Editing a minibinder against a Microbacterium ATPase

The target is an N-acetylglucosamine kinase-like BadF-type ATPase from Microbacterium, possibly just one domain of it. The site is a largely helical surface, bordered by loops, that mixes greasy and acidic side chains.

Target sequence: MPVGIDIGGTKTHIAFRDSNGSVRDDVFPSAHWRRGGLFGDSENANRLVGALRALSGDADPGALAIGAHGCDTPADCARFERLMEAAYGRDVTVVNDAQLLVPAAGHDAGLAVIVGTGSIVVGSSPAEPMLVSGGHGWLFGDPGSAPGIVRESVKHVLQGRDQNAGSDLLTRRLTDFYDVNDVTGLIYTLSVTPEIEVWGAAAPLVFEAADDGSEVAALVISQAAESLVGDVLNVYQRGAVGSAIVCAGGVVTNQPRLFDAFRDRIAEVRPEASVELLKTPPVLGALALADSTTHPLRDDEPNRLLT

Starting binder, 68 residues: MSELYQLLKQFARALIRFLRLRRAGDPRYDDEIRALRRRLRDLYRRIEQYSGYFYFDPSNYDDDDDDF

Predicted starting complex, target first:
């Protein structure tokens, strides 16, 4: 009976497939079990196994797979595997949380593209279990992310002002959004409140401004899409396998202008690749990984397990 | 403008005010800081229903300890 866990930055999602084939699940704050990050408290693994056992009850859970926020390298994954195996008493597979997207979409291989509060592209190859481009944070990177879109919008607004360009729709909407009188007030407000939540909250207005005819907003979005395509190409160039590209994250999911620009550009430069938005919870990817490590057989082969 | 857009605007303005008041450290604003913290928590719960343009961790700002 496989078990999957999706460990997010703030929430943990456990899924368990019982002997009837039904999936039971639970979502709770990661802070309920995780203290000092994944590795900072020796009891973290025991508390997480406790939550797993509470969900499974009297059932005998089998293979466990985990996609873990905070496991950013293969060494991190191996380290957390050992901690979880010691607590759980059975084999545990740990991957980065982004690596749940491809199996959650039902593919054996491919790339995960996350665009929300940040952005990152993750693939794998036989030689490299984790190939990453992007994921550097919104101050320097994260193209297409909510704060990244706003950062680039403000940069273009400032460049337009330095070039003595006429006022545009995006500028007026940004100053209204932040309740400031002009671009000088916008710069000051954003500079003294450099919080991801302050900057990122304006992202939908940039997309709306593009839809309403702002050329600057449209350019920002198209440049973000091009940067994300570049990240995909970087990962493929380093040997990533699989033609499926699975996208998730609040920006790309809710903003067709970005998703469509990204998808259309991929179709031009890698026509063999498919691009899709993830429609299932990532924890189902963890469950799928757990299934493939112990008993990939379905219920239509019942006598093999009894023999 | 969508309901989500109006919630995000209210959230950003409240957060900017909250951050400025915390930075100033003037006890005259302690009641407003507490009210803003509650307002931000309520706004984020409503925004969260529409999905994640960003994450707001109330524990970074939710702080009875900041009030003492």
């Amino acid at each position: 009976m496989p078990v999957g866990i999706d460990i997010g930055g703030t929430k943990t999602h456990i899924a368990f497939r019982d002997s009837n084939g039904s999936v039971r699940d639970d979502v709770f704050p990661s802070a309920h079990w995780r203290r000092g990050g994944l590795f900072g408290d020796s009891e973290n693994a025991n508390r997480l196994v406790g939550a797993l056992r509470a969900l499974s009850g009297d059932a005998d859970p089998g293979a466990l797979a985990i996609g873990a926020h905070g496991c950013d390298t293969p060494a991190d994954c191996a380290r957390f595997e050992r901690l979880m195996e010691a607590a759980y008493g059975r084999d545990v597979t740990v991957v980065n949380d982004a690596q749940l997207l491809v199996p959650a979409a039902g593919h054996d291989a491919g790339l995960a593209v996350i665009v929300g509060t940040g952005s990152i592209v993750v693939g794998s190859s036989p030689a490299e279990p984790m190939l990453v481009s992007g994921g550097h944070g919104w101050l320097f990177g994260d193209p297409g992310s909510a704060p990244g879109i706003v950062r680039e919008s403000v940069k273009h607004v400032l460049q337009g002002r330095d070039q003595n360009a006429g006022s545009d729709l995006l500028t007026r909407r940004l100053t209204d959004f932040y309740d400031v009188n002009d671009v000088t007030g916008l710069i000051y407000t954003l500079s003294v409140t450099p919080e991801i939540e302050v900057w990122g909250a304006a992202a939908p207005l940039v997309f709306e401004a593009a839809d309403d005819g702002s050329e600057v907003a449209a350019l920002v979005i198209s440049q973000a899409a091009e940067s994300l395509v570049g990240d995909v190409l970087n990962v493929y160039q380093r040997g990533a396998v699989g033609s499926a590209i699975v996208c998730a994250g609040g920006v790309v999911t809710n903003q067709p202008r970005l998703f469509d620009a990204f998808r259309d550009r991929i179709a031009e430069v890698r026509p063999e690749a498919s691009v899709e938005l993830l429609k299932t919870p990532p924890v189902l990817g963890a469950l799928a990984l757990a299934d493939s490590t112990t008993h990939p057989l379905r219920d239509d082969e019942p006598n093999r397990l009894l023999t | 403008m969508s309901e989500l857009y109006q919630l995000l605007k209210q959230f950003a303005r409240a957060l900017i005010r909250f951050l400025r008041l915390r930075r100033a450290g003037d006890p005259r604003y302690d009641d407003e800081i507490r009210a803003l913290r509650r307002r931000l928590r309520d706004l984020y719960r409503r925004i969260e229903q529409y999905s994640g343009y960003f994450y707001f961790d109330p524990s970074n700002y939710d702080d009875d300890d900041d009030d003492f």

All structures and binding effects here are computed, not measured, and could be mistaken. Each mutant is built from and compared with the template, the best design so far. Edited residues belong to the binder, and the residues they touch belong to the target.

The first mutant pairs Leu8Ile with Arg13Gln in the binder's first helix. Leu8 rests on target Phe177, Ala201 and Pro204, while Arg13 hydrogen-bonds to the backbone of Asp176 and Phe177. Binding is expected to fall sharply. The binder shifts, Ile8 loses Pro204, and Gln13 bonds to Phe177 and Tyr178 instead, perhaps because it lacks arginine's reach.

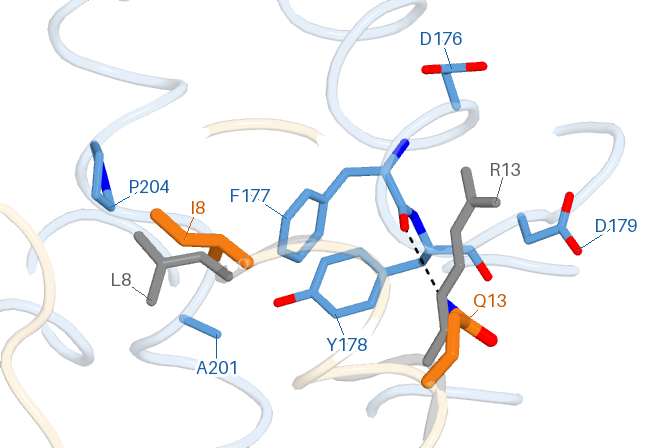
Arg13Gln and Leu8Ile near target Asp176, Phe177 and Pro204, with old side chains gray, new ones orange and target residues blue. Only one of the repeated predictions is pictured each time, with dashes for its possible hydrogen bonds; some don't hold up in repeat predictions, and the text doesn't count them.

Next come Leu15Phe, Arg23Ala, Tyr53Pro and Phe54Lys. Leu15 touches Glu197 and Val198, Arg23 bonds to Val192's backbone, and the loop rings at 53 and 54 cover Pro204 and Ala201 respectively. This mutant is predicted to bind far less tightly. Phe15 keeps its partners, but Ala23 lets go and the loop slides toward Gly250, plausibly for want of those rings.

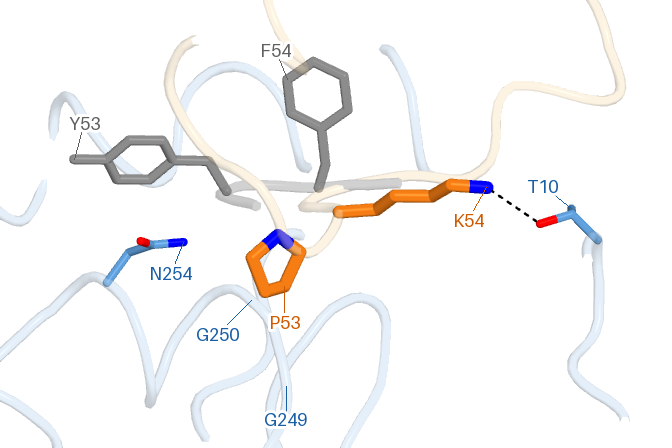
Tyr53Pro and Phe54Lys near target Thr10 and Gly250, with the template overlaid on the mutant's pose.

Lys9Met, Arg13Trp, Tyr50Thr and Phe54Ser replace a salt bridge to Asp176, Arg13's backbone bonds, a glancing touch on Asn254 and a ring against Glu197 and Ala201. In silico, they should lower affinity greatly. No reliable placement emerges, so there are no new contacts to interpret.

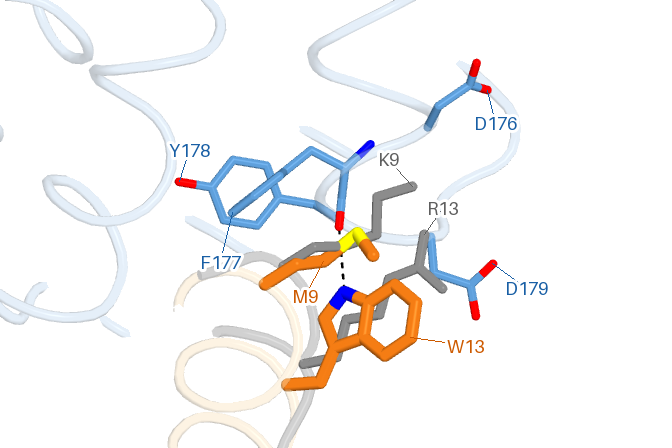
Arg13Trp and Lys9Met beside target Asp176 through Asp179.

Arg23Lys and Phe56Asn alter the bond to Val192 and a loop ring lying on Glu197. The predicted verdict is a loss. Lys23 finds no lasting partner and Asn56 only grazes the target. Positive charge alone seems no substitute for arginine's longer, forked tip.

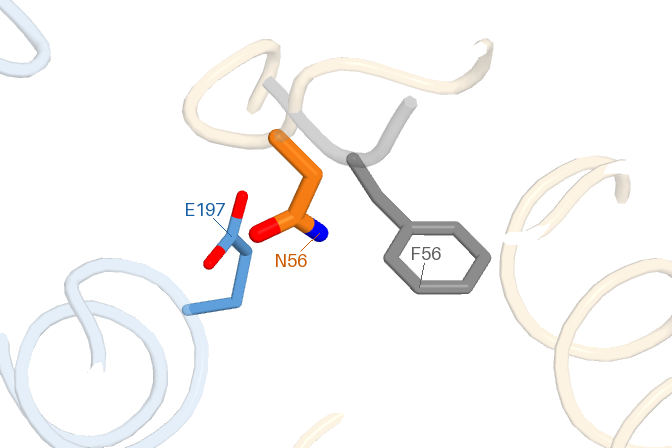
Phe56Asn beside target Glu197.

Ser51Glu and Phe56Lys change a serine that brushes Asn254 and the same ring on Glu197. The short version: worse predicted binding. Glu51 gains a backbone bond to Asn254, but Lys56 meets Glu197 without a salt bridge, and binder Phe54 loses Ala201, as it did with Asn56. Phe56 may help brace its neighbor.

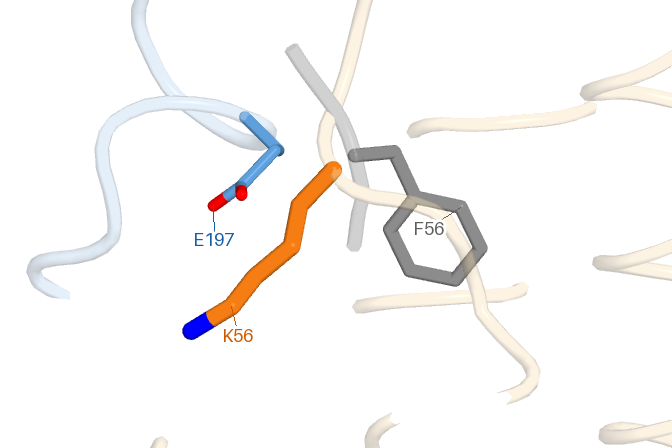
Phe56Lys beside target Glu197.

Tyr53Trp and Phe54Leu swap the rings lying on Pro204 and Val251, and on Glu197 and Ala201. Binding is expected to stay about level. Trp53 packs against Ala203, Pro204 and Val251, while Leu54 merely skims Thr117, so a gain and a loss may be cancelling.

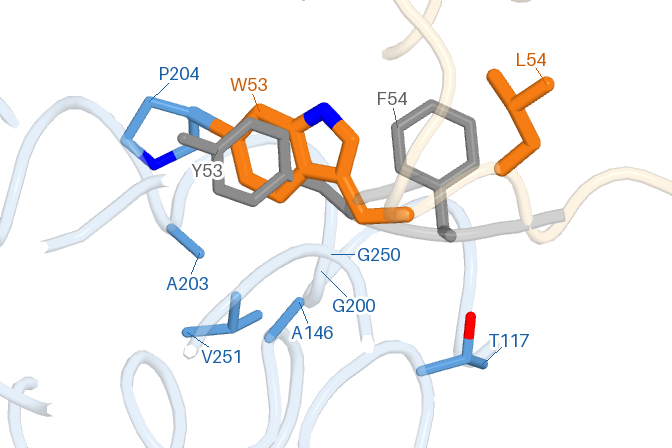
Tyr53Trp and Phe54Leu near target Thr117, Ala203, Pro204 and Val251.

Another mutant combines Arg13Ile, Leu15Phe, Leu19Arg and Glu48Gln. Arg13 and Leu15 hold their original contacts, Leu19 lies on Thr193 and Glu195, and Glu48 pairs with Lys11. The mutant is predicted to bind less tightly than the template. Arg19 gains a salt bridge to Glu195, but the Lys11 bridge goes and isoleucine cannot supply Arg13's hydrogen bonds, losses that probably outweigh the gain.

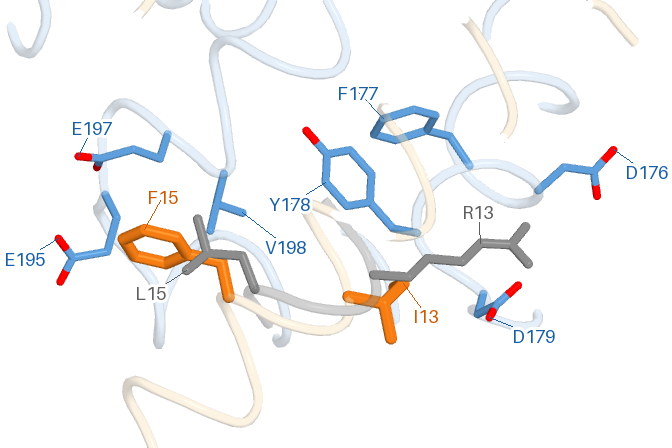
Arg13Ile and Leu15Phe near target Asp176, Phe177, Glu197 and Val198.

Leu4Glu comes with Tyr53Trp. Leu4 has no stable contact, while Tyr53 sits against Ala146, Pro204 and Val251 and bonds to Gln255. In silico, the pair should raise affinity, and this becomes the template. Trp53 spreads over Ala146, Gly200, Ala201, Pro204 and Gly250, small residues that leave room for a broad ring. Glu4 makes no steady contact, so tryptophan is the likelier cause, though it is not tested alone.

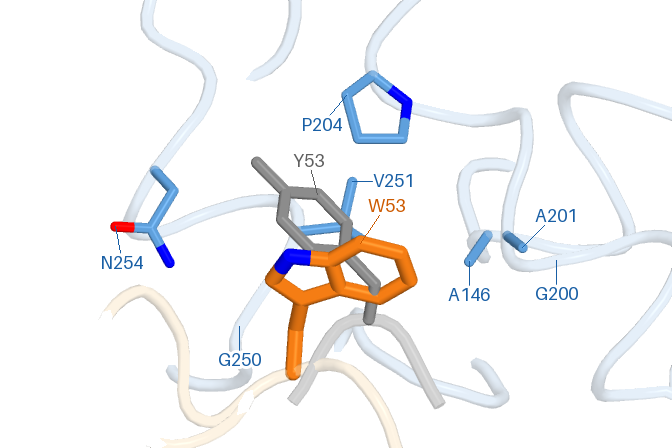
Tyr53Trp among target Ala146, Gly200, Ala201, Pro204 and Gly250.

Then come Leu8Gly, Lys9Met, Arg28Ala and Ser51Gly. Leu8 and Lys9 both touch Phe177, Lys9 also pairs with Asp176, and the other two have no steady partners. The computed verdict is a gain, and all four edits join the template. Met9 keeps Phe177 without the salt bridge, binder Ser2 now bonds to Glu208, and binder Glu4 reaches Pro204. Shrinking residue 8 may let the helix settle closer, but no single edit can take the credit.

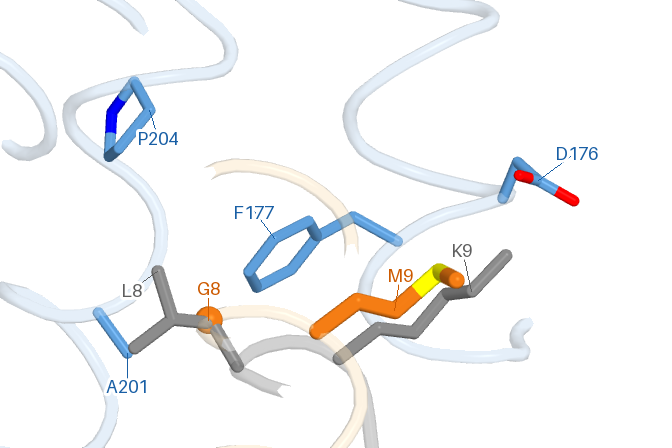
Leu8Gly and Lys9Met near target Asp176, Phe177, Ala201 and Pro204.

Gly8Asp, Ile16Val, Asp57Tyr and Tyr61Phe follow. Gly8 skims Phe177 and Ala201, Ile16 packs against Tyr178, Thr193 and Val198, Asp57 is free, and Tyr61 bonds to Glu197. In short, modelled binding is much worse. The binder moves, Val16 ends up on Phe177, and Phe61, lacking a hydroxyl, leaves Glu197. Asp8 meets Pro204, probably a poor home for a charge.

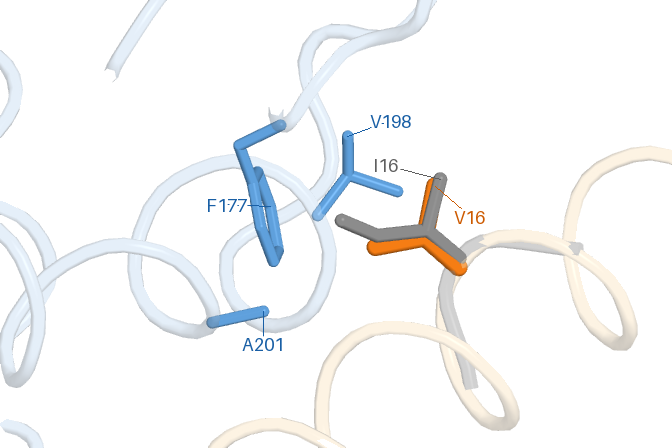
Ile16Val near target Phe177, Val198 and Ala201, with the template overlaid on the mutant's pose.

Arg13Asn, Glu48Pro, Gly51Ala and Asp57Asn affect the bonds to Asp176 and Phe177, light touches on Lys11 and Asn254, and a free loop residue. Binding is expected to drop steeply. The model cannot settle on a pose. Arg13 is gone again, though proline could also disrupt the binder's second helix.

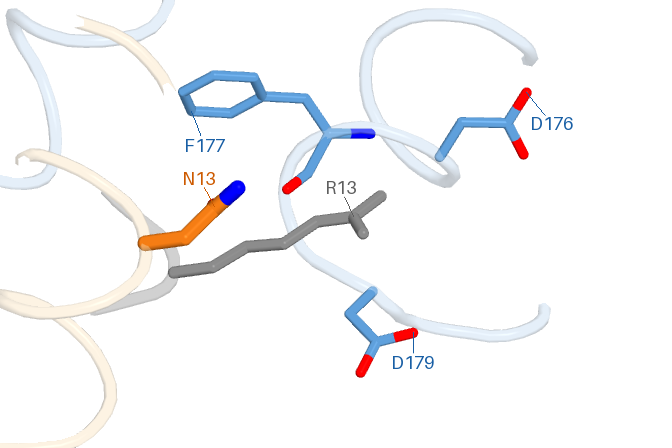
Arg13Asn beside target Asp176, Phe177 and Asp179.

Tyr5Phe, Leu15Ile, Gly51Ala and Phe54Tyr are chemically modest edits. Tyr5 touches Phe177, Leu205 and Glu208, Leu15 touches Glu197 and Val198, Gly51 grazes Asn254, and Phe54 covers Glu197, Gly200 and Ala201. This mutant is predicted to bind far more weakly. The pose changes, Phe5 loses Glu208, and Tyr54 leaves its patch, which may have no room for a hydroxyl.

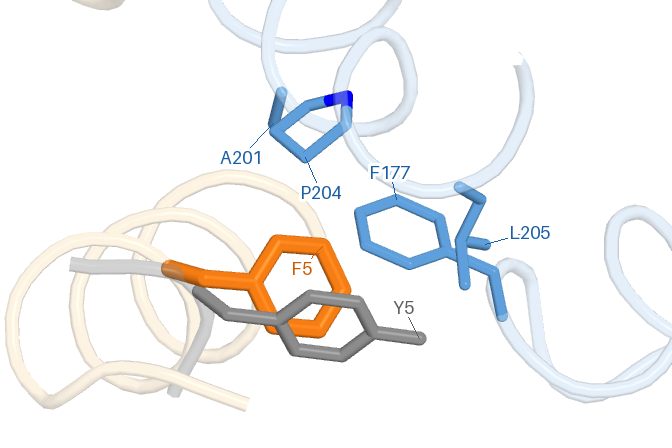
Tyr5Phe near target Phe177, Pro204 and Leu205, with the template overlaid on the mutant's pose.

Met1Arg, Tyr5Lys, Tyr55Leu and Asp57Thr replace a contact with Arg173, the ring on Phe177 and Leu205, a ring on Thr10 and Thr117, and the free aspartate. In silico, affinity should fall a long way. No dependable pose results. Lysine may suit Tyr5's greasy patch poorly, and Arg1 could repel target Arg173.

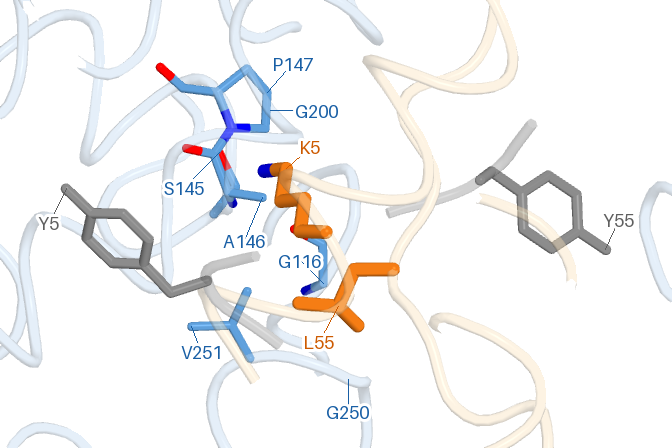
Tyr55Leu and Tyr5Lys, overlaid on the template's pose, with target Gly116, Ala146 and Val251.

Glu4Leu, Phe11His, Leu15Lys and Arg23Phe run along the first helix. Glu4 touches Pro204, Phe11 and Leu15 lie on Glu197, and Arg23 holds Val192 and Glu195. The predicted verdict is a heavy loss. Lys15 forms a salt bridge with Glu197, but the binder shifts and positions 4 and 23 disengage. The new charge pair apparently cannot offset lost contacts at both ends of the helix.

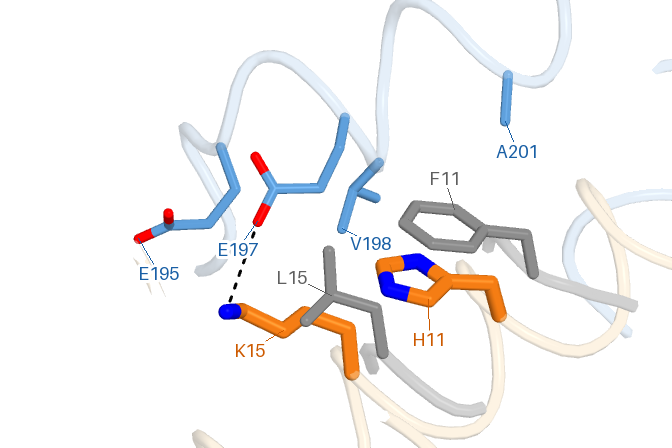
Leu15Lys and Phe11His near target Glu195, Glu197 and Val198.

Ile33Gln and Tyr50His sit in the second helix, where Ile33 has no regular partner and Tyr50's backbone bonds to Asn254. The short version: little predicted change, and the template stays. His50 only brushes Asn254 and binder Arg23 loses its Glu195 bridge, suggesting that neither contact is essential.

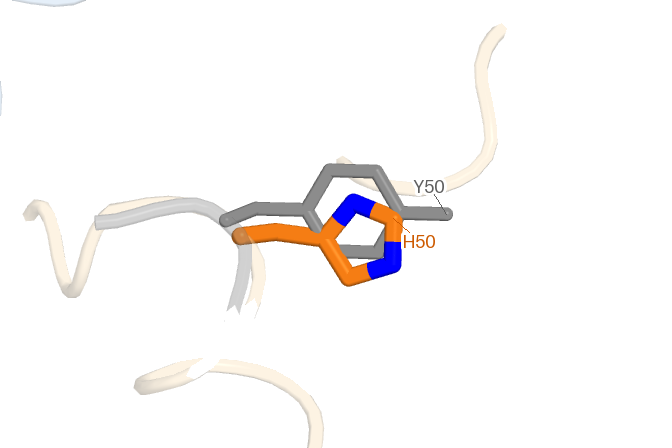
A close-up of Tyr50His, with no target residue near enough to draw.

Glu4Val, Tyr5Arg, Phe11Leu and Trp53Thr change residues lying on Pro204, Phe177, Glu197 and Ala201, respectively. Binding is expected to decrease greatly. Arg5 pairs with Glu208, but the other three lose contact, and binder Tyr55 moves onto Pro204 as the pose shifts. Removing so much aromatic surface is the probable cause.

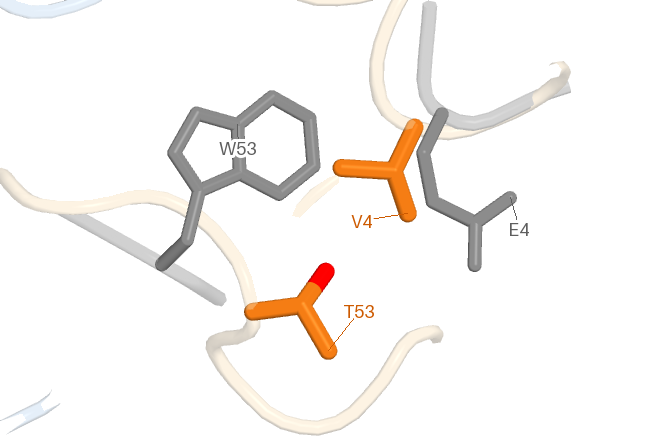
Trp53Thr and Glu4Val, with the template overlaid on the mutant's pose and no target residue near enough to draw.

Leu19Ile and Tyr55Thr alter a leucine on Thr193 and Glu195 and a tyrosine that packs on Thr10 and bonds through its backbone to Thr117. This mutant is predicted to bind about as tightly as the template, which is kept. Ile19 retains both partners, and Thr55 keeps the backbone bond and adds another to Thr117, perhaps compensating for the ring.

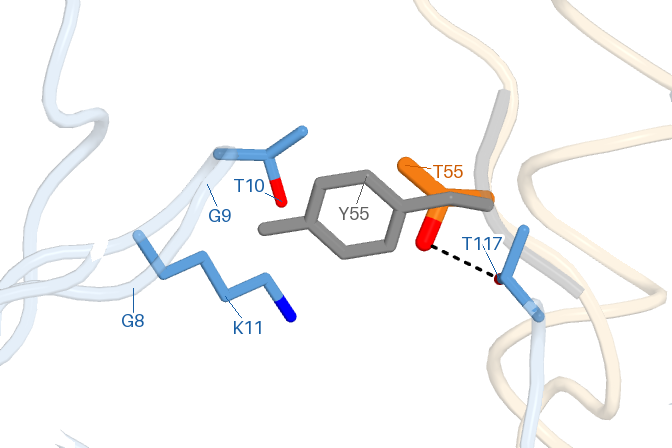
Tyr55Thr near target Thr10 and Thr117.

The best design carries Leu4Glu, Leu8Gly, Lys9Met, Arg28Ala, Ser51Gly and Tyr53Trp. It is predicted to bind far better than the start, with a confidently modelled interface.

Final sequence: MSEEYQLGMQFARALIRFLRLRRAGDPAYDDEIRALRRRLRDLYRRIEQYGGWFYFDPSNYDDDDDDF

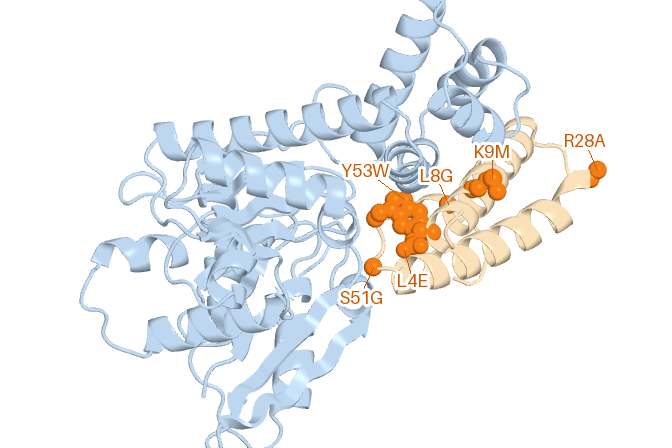
The final complex, with the target pale blue, the binder pale orange and changed side chains as orange spheres.

Since the edits came in groups, advice on any one position is an inference. Along the binder's first helix, the predictions favor Tyr5 and Met9 against target Phe177, very little bulk at position 8, Phe11 and Leu15 over Glu197, Ile16 on Tyr178 and Val198, and leucine or isoleucine at 19. They favor arginines at 13 and 23, reaching the target backbone at Asp176, Phe177 and Val192. In the loop, they favor tryptophan at 53 over Ala201 and Pro204, and phenylalanines at 54 and 56 against Glu197. Binder positions 33, 50 and 55 look more forgiving. The changes to avoid are replacing either arginine, shrinking the ring at 53, and trading nonpolar packing for charge, even where the target offers a salt bridge.